The target is a DUF1436 family protein from Eubacteriales, possibly a single domain of it.

Target sequence: MSVQSYPWTASVFKGEGRFLITTLVEHIGGYKTHADGVTIVSETEDDLVDKLGNKVLSRIKAVENSPLYVGKPKQFWKNGSKYKGYITFWKHNFLAYVKLFEDGSYEIYSTKKFREKKGGYYGCIKSINLPANATAEEIGNAIIDVFKAAEEYYEQNPMEY

Starting nanobody (VHH), numbered sequentially along the chain: QVQLVESGGGLVQPGGSLRLSCAASGFTFSLFSMNWYRQVPGQGLEWVTSINTRGDPTYADSVKGRFTVSRDNPKSTVSLQMNSLKPEDTGVYYCMAYRRFRNRQIHWGQGTQVTVSS

Predicted structure:
């Protein structure tokens, strides 16, 4: 059995009436950055759960083909947000990660926002683990569930912007 | 000793074609994605194309439809067929082998010059 490697990771941002999906890729400078392209899934889609799951799976499995990123990281959110600045984007969007491990299993979790450092996401509000045979529907449901937990958390613990 | 050696560069007129080749040794070729980057005069390094371990290619928008990447695992080579060349394609083309998981490895070739000029 091989030792578990770093997971392939999709970043899912929820806000502005939609899910904005990108992936984490390696930069030549030795750090991770978001891929340039984004995928958008409206919250009002028919078959939202299945569509969200399929789009995330498509993006995360494409990480194998992601090139080593060169140049300055681009402002990925600008093709999927009505806001021009990153801080306003951050104020209106929650972040969840979908991680695909080498054994095929998934971890899906929503994050917290830093109160003392604007623009940052950290930690975990709710985490769901799924097996390698998880369906697109199960992935989509898990994403929705962890965001529901994040929204409930911030109803009880409001951010002061 | 890990080695990547590019060849096939040269001077060509706009609209012409070139085929680059990259010969690999010293590592298990089939475990690496193979990549082409170029250093364009007056600009930084630019990604051109990749081909994964299963042979699936991807291309930068600027070269789609004009360039074709392929790999030959038994011969440990990757090739780049460049058609409809433009002056903007001028640069030093680097072959790069990349394995991203726990055994992350990056190997670069020394580059081959491509000049597209009248």
């Amino acid at each position: 059995m091989s030792v578990q490697s770093y997971p392939w990771t999709a970043s899912v941002f929820k806000g502005e009436g939609r899910f904005l999906i990108t992936t984490l890729v390696e930069h030549i400078g030795g750090y991770k950055t978001h891929a340039d392209g984004v995928t958008i899934v409206s919250e009002t889609e028919d078959d939202l759960v299945d569509k969200l799951g399929n789009k995330v799976l498509s993006r995360i499995k494409a990480v194998e083909n992601s090139p080593l990123y060169v140049g300055k990281p681009k402002q990925f959110w600008k093709n999927g947000s009505k806001y021009k600045g990153y801080i306003t984007f951050w104020k209106h969007n929650f972040l969840a990660y979908v991680k695909l491990f080498e054994d095929g299993s998934y971890e899906i979790y929503s994050t917290k926002k830093f109160r003392e450092k604007k623009g940052g996401y950290y930690g975990c509000i709710k985490s769901i683990n799924l097996p390698a045979n998880a369906t697109a529907e199960e992935i989509g449901n898990a994403i929705i569930d962890v965001f529901k937990a994040a929204e409930e958390y911030y109803e009880q613990n409001p951010m002061e912007y | 000793q890990v080695q990547l050696v590019e060849s096939g560069g040269g001077l060509v007129q706009p609209g012409g074609s070139l085929r680059l080749s990259c010969a690999a040794s010293g590592f298990t070729f089939s475990l690496f994605s193979m990549n082409w980057y170029r250093q364009v005069p007056g600009q930084g390094l630019e990604w051109v194309t990749s081909i994964n371990t299963r042979g699936d290619p991807t291309y930068a928008d600027s070269v789609k439809g004009r360039f074709t990447v392929s790999r030959d695992n038994p011969k440990s080579t990757v090739s780049l067929q460049m058609n409809s060349l433009k002056p903007e394609d001028t640069g030093v083309y680097y072959c790069m082998a990349y394995r991203r998981f726990r055994n992350r490895q990056i190997h670069w070739g020394q580059g081959t010059q491509v000049t597209v000029s009248s």

All structures and binding effects described here are computed predictions, not experimental measurements.

## Mutant 1: N52->T

Modeling suggests that, with N52->T in CDR2, the binder gains affinity. The asparagine both hydrogen-bonds to and packs against target N65, whereas the shorter threonine keeps only the packing. Binder R100 meanwhile gains contact with target E64, which may outweigh the lost bond. This mutant becomes the current lead.

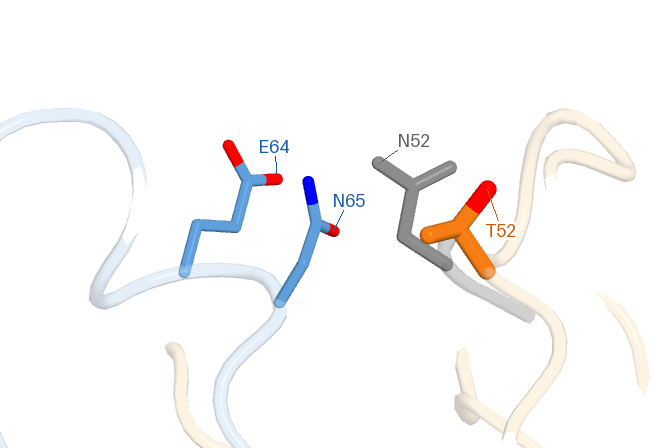
N52->T near target E64 and N65, with the old side chain gray, the new one orange and target residues blue. Here and below, any dashes link polar atoms that lie close in one sampled model; the text follows the consensus of the predictions, so the two can differ.

## Mutant 2: R100->K/R104->E

The predicted effect of R100->K/R104->E on binding is strongly unfavorable, and the model cannot place the binder reliably. In the current lead's CDR3, R100 contacts target S5, E64 and S66, while R104 forms a salt bridge with target E26. Glutamate at 104 would face a like charge, and lysine offers fewer hydrogen-bond donors than arginine, so either change could be responsible.

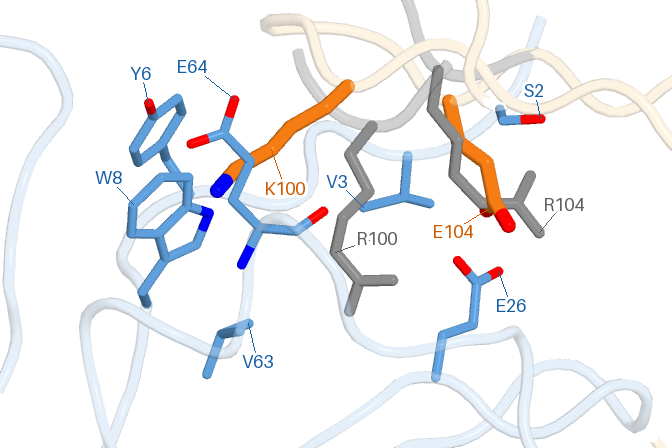
R100->K/R104->E overlaid on the earlier pose, near target S2, E26 and E64.

## Mutant 3: S50->N/M96->F/Y98->R

The S50->N/M96->F/Y98->R combination seems to hurt predicted binding badly, leaving no dependable pose. In the current lead, CDR3 residues M96 and Y98 pack against target L68, Y98 also hydrogen-bonds to target E26, and S50 in CDR2 grazes target P67. A rigid ring and a charged group may fit poorly around the leucine, although neither change is tested alone.

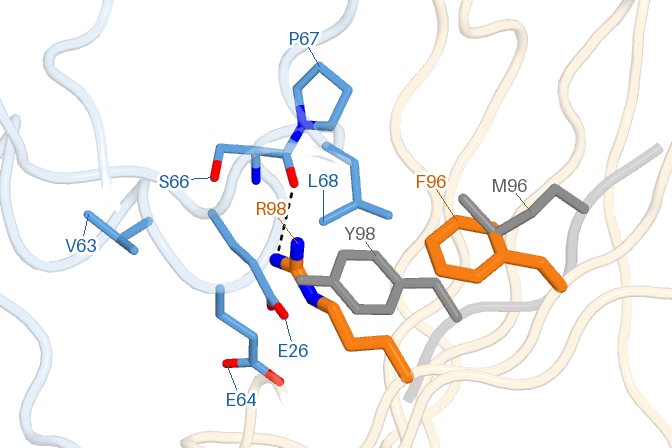
Y98->R and M96->F near target E26, P67 and L68.

## Mutant 4: S50->H/T52->G

Modeling suggests that S50->H/T52->G costs the binder much of its affinity, and its position on the target becomes uncertain. Histidine puts a ring where the small serine only skims target P67. Glycine removes the side chain resting on target N65 and may loosen CDR2. Both crowding and flexibility are plausible causes.

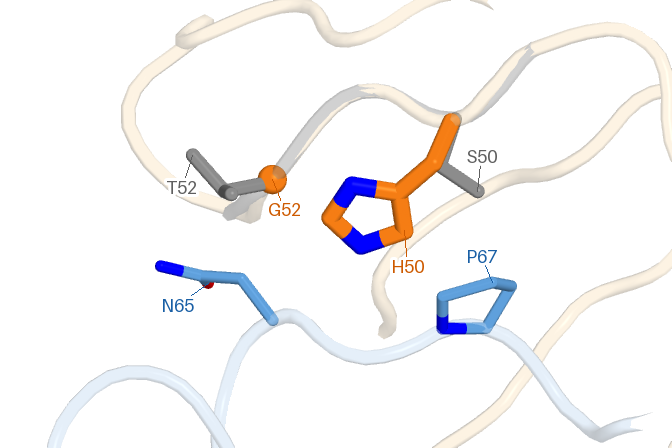
S50->H/T52->G overlaid on the earlier pose, near target N65 and P67.

## Mutant 5: S50->G/R102->G/N103->R

For S50->G/R102->G/N103->R, the computed effect on binding is highly unfavorable, with no well-defined complex. The clearest loss is the salt bridge from binder R102 to target E102, since binder S50 makes little contact and N103 none that persists. An arginine one position along CDR3 apparently does not compensate, and the glycines may make both loops more mobile.

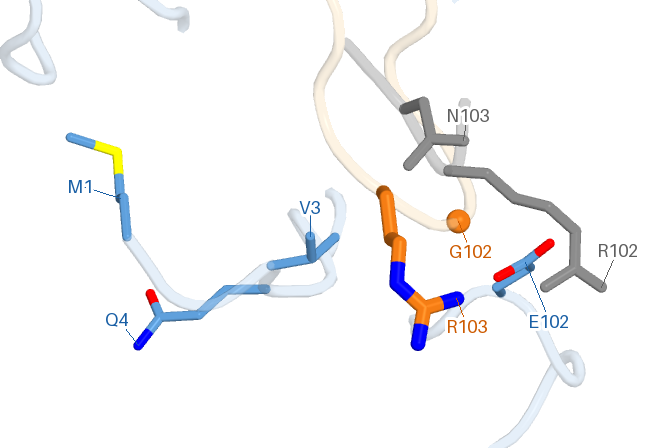
R102->G and N103->R near target M1, V3, Q4 and E102.

## Mutant 6: N103->Y/R104->K/I106->V

In the model, N103->Y/R104->K/I106->V seems to hurt binding severely, and no convincing arrangement emerges. Lysine keeps the charge that binder R104 presents to target E26, but has a shorter reach and different geometry. Valine trims a side chain lightly touching target E26 and L68, and tyrosine adds bulk at a position without lasting contact. Retaining the charge is not enough in this combination.

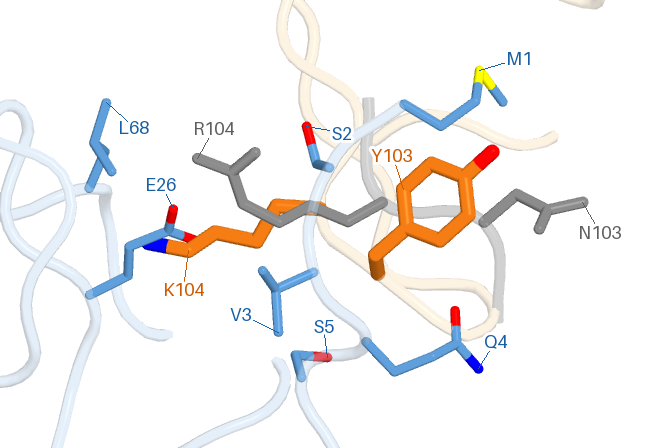
R104->K and N103->Y overlaid on the earlier pose, near target S2, E26 and L68.

## Mutant 7: R100->N/R104->S

Modeling indicates a large loss of affinity upon R100->N/R104->S, with the binding mode unresolved. Both CDR3 arginines become short, neutral residues. Serine cannot form the salt bridge to target E26, and asparagine is unlikely to span the distance to target E64 and S66. This acidic patch probably favors long, positive side chains.

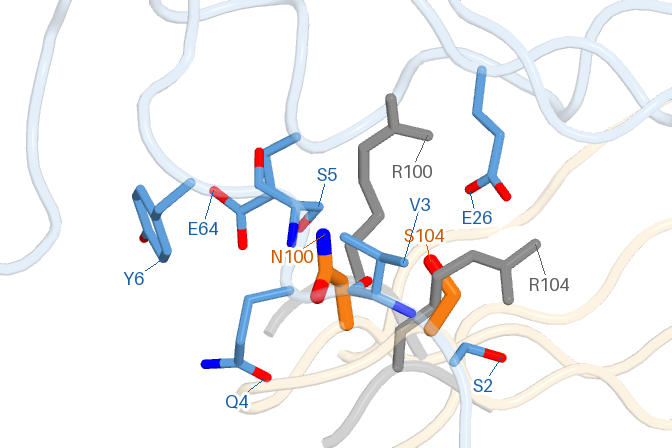
R100->N/R104->S overlaid on the earlier pose, near target S5, E26 and E64.

## Mutant 8: Y98->F/R102->Y

The predicted effect of Y98->F/R102->Y is very unfavorable, and the binder has no trustworthy placement. Phenylalanine keeps the ring that lies against target L68 but lacks the hydroxyl that bonds to target E26. Tyrosine at 102 cannot form a salt bridge with target E102. CDR3 thus gives up polar links to both glutamates, though the share of each is unknown.

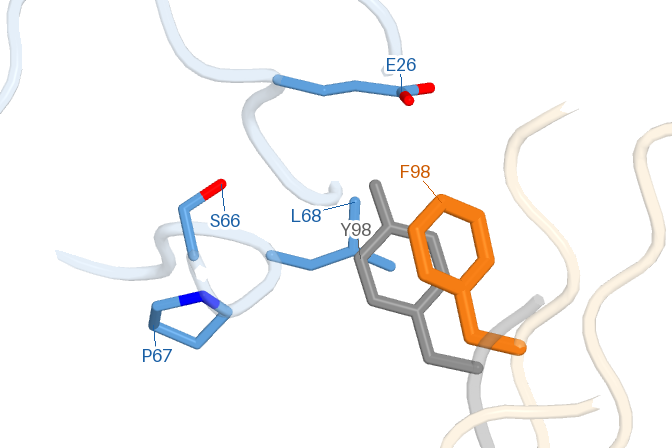
Y98->F near target E26, S66, P67 and L68.

## Mutant 9: D56->E

The D56->E change in CDR2 seems to hurt predicted binding. The aspartate has no persistent target contact, and the longer glutamate only brushes target N65. Binder R100, however, loses its packing on target E64 and its hydrogen bond to the backbone of target S66. The cost may therefore be indirect, and the current lead keeps D56.

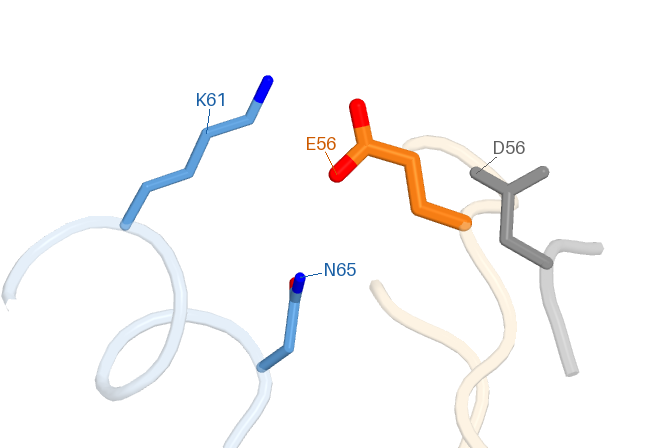
D56->E near target K61 and N65.

## Mutant 10: N103->D/R104->W/I106->A

Modeling suggests that affinity falls sharply with N103->D/R104->W/I106->A, and the pose becomes unreliable. Tryptophan cannot replace the salt bridge from binder R104 to target E26, aspartate adds negative charge to a loop facing glutamates, and alanine shortens the side chain beside target L68. Any of these could contribute.

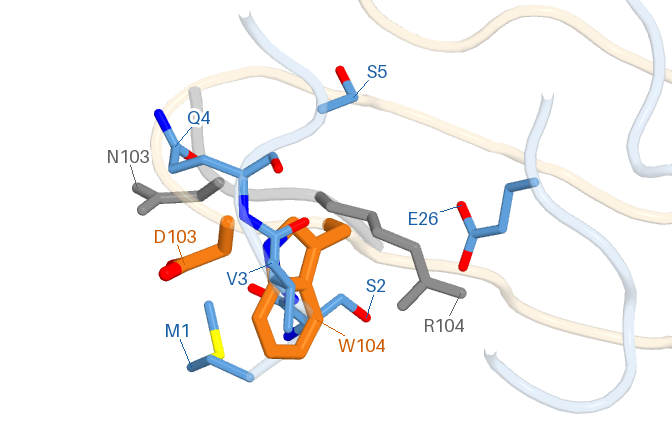
R104->W and N103->D overlaid on the earlier pose, near target S2, V3 and E26.

## Mutant 11: S33->A/T52->N/Y98->I

The computed effect of S33->A/T52->N/Y98->I on binding is strongly favorable. In CDR1, A33 packs against target N65, where serine made no steady contact. The restored binder N52 no longer holds that residue. Binder I98 keeps the hydrophobic contact with target L68 but gives up tyrosine's hydrogen bond to target E26.

Binder R100 now forms a salt bridge with E26 and a further hydrogen bond to target S66. Removing the aromatic ring may give the arginine room to reach the glutamate, although no change is isolated. All three carry forward into the current lead.

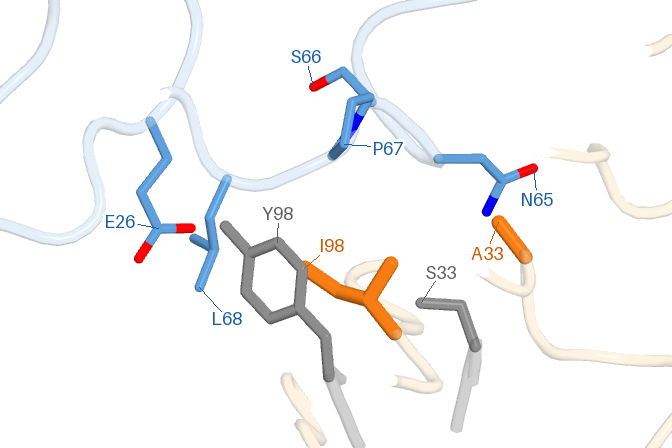
Y98->I and S33->A near target E26, N65 and L68.

## Mutant 12: T53->I/I98->R

The T53->I/I98->R pair seems to hurt modeled binding greatly, despite adding contacts. Binder R98 still packs against target L68, forms a salt bridge with target E26 and bonds to the backbone of target S66. Binder R54 also gains a salt bridge with target E64.

However, binder R100 loses its bridge to E26 and a hydrogen bond to the E64 backbone. Binder A33 leaves target N65, and I53 in CDR2 lacks threonine's light contact there. The new arginine may compete with R100 for the same site.

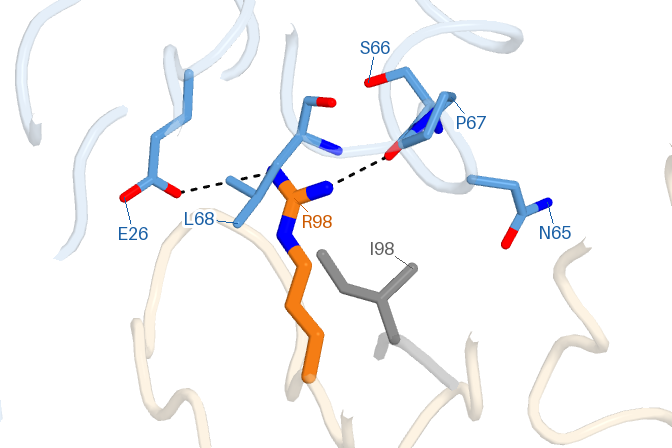
I98->R near target E26, S66 and L68.

## Mutant 13: N35->E/S50->I/R102->E

Modeling points to a steep drop in affinity with N35->E/S50->I/R102->E, and yields no credible pose. In the current lead, N35 in CDR1 packs against target P67, with binder S50 at the edge of that contact. A charge and a branched side chain may both be awkward beside the proline. Glutamate at binder position 102 could also repel target E102, which the arginine lightly touches.

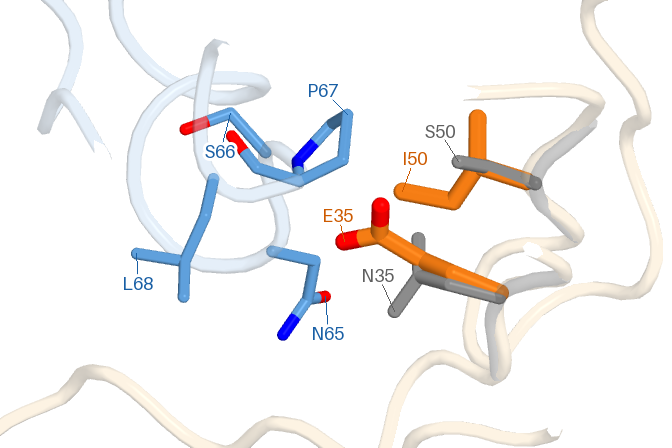
N35->E and S50->I overlaid on the earlier pose, near target N65, P67 and L68.

## Mutant 14: T53->H/R102->K

The predicted effect of T53->H/R102->K on binding is favorable. In CDR2, histidine hydrogen-bonds to target N65, which threonine only grazes. In CDR3, K102 exchanges a marginal contact with target E102 for a hydrogen bond from its own backbone to target Y6. Binder R100 adds a backbone-to-backbone bond with target E64, suggesting a better-seated loop. The two changes cannot be credited separately, and both join the current lead.

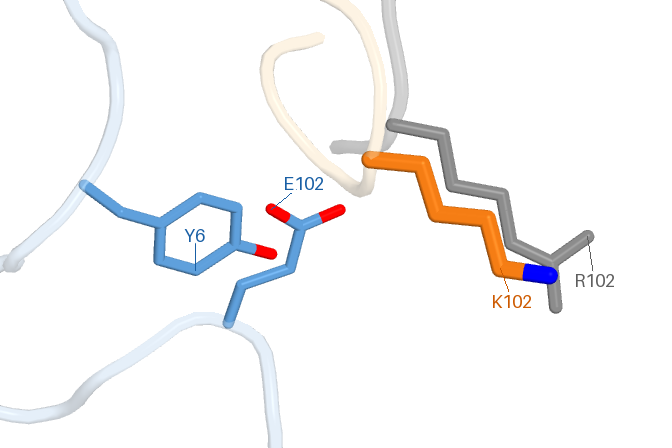
R102->K near target Y6 and E102.

## Mutant 15: R99->Q/I106->T

The R99->Q/I106->T pair in CDR3 seems to hurt predicted binding heavily, leaving the binder's placement in doubt. Binder I106 packs against target L68, and threonine offers a smaller, more polar surface. Binder R99 has only slight contact with target E64 and N65, but its charge may still help near the glutamate.

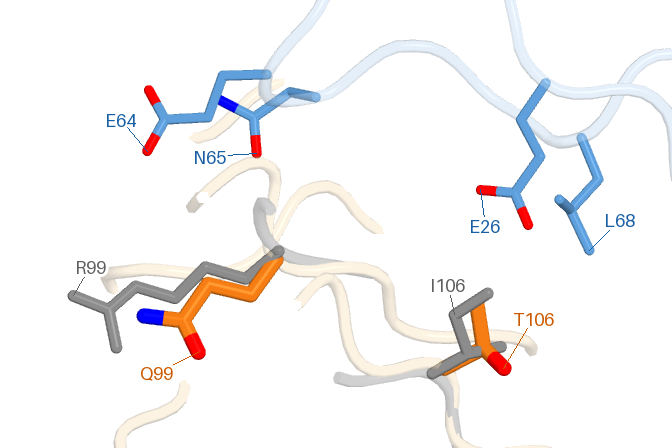
I106->T/R99->Q overlaid on the earlier pose, near target E64, N65 and L68.

## Mutant 16: R100->Y

Modeling suggests that the binder loses a great deal of affinity upon R100->Y. The arginine forms a salt bridge with target E26, packs against target E64 and hydrogen-bonds with target S5, V63, E64 and S66. Tyrosine makes only glancing contacts, and binder A33, H53 and F101 also lose their hold on target N65 and E64. This single change indicates that R100 anchors the interface, probably through its charge, reach and hydrogen-bond donors.

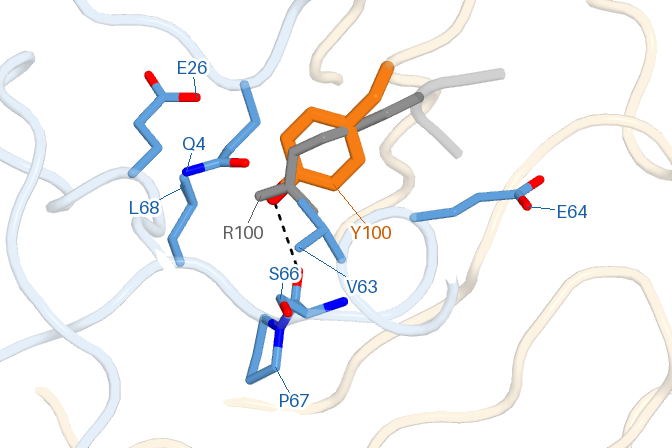
R100->Y near target E26, V63, E64 and S66.

## Final design and target preferences

The best design overall is mutant 14, which differs from the start by S33->A/T53->H/Y98->I/R102->K. It is predicted to bind much better than the start, with a confidently modeled interface.

Final sequence: QVQLVESGGGLVQPGGSLRLSCAASGFTFSLFAMNWYRQVPGQGLEWVTSINHRGDPTYADSVKGRFTVSRDNPKSTVSLQMNSLKPEDTGVYYCMAIRRFKNRQIHWGQGTQVTVSS

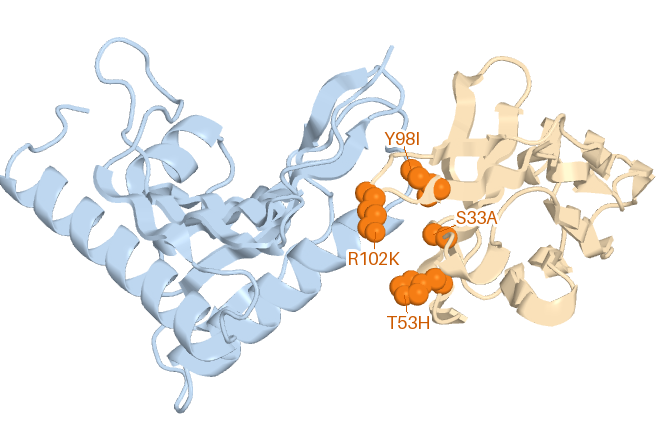
The final complex, with the target pale blue, the binder pale orange and side chains that differ from the start as orange spheres.

The predictions favor arginine at binder position 100, linking target E26 to the V63–S66 stretch, with binder R104 also pairing with E26. Around target L68 they favor the nonpolar binder residues M96, I98 and I106, while framework Y37 and W47 cover target P67, L68 and V70. Target N65 appears suited to a small packing residue at binder position 33 and a hydrogen-bonding histidine at 53. Binder F101 rests on target E64, and K102 reaches target Y6 through its backbone.

The predictions disfavor tyrosine at binder position 100 and glutamate at 56, each tested alone. Evidence from combined changes also argues against a competing arginine at 98, acidic residues in CDR3, shortening I106, and replacing R104 or S50.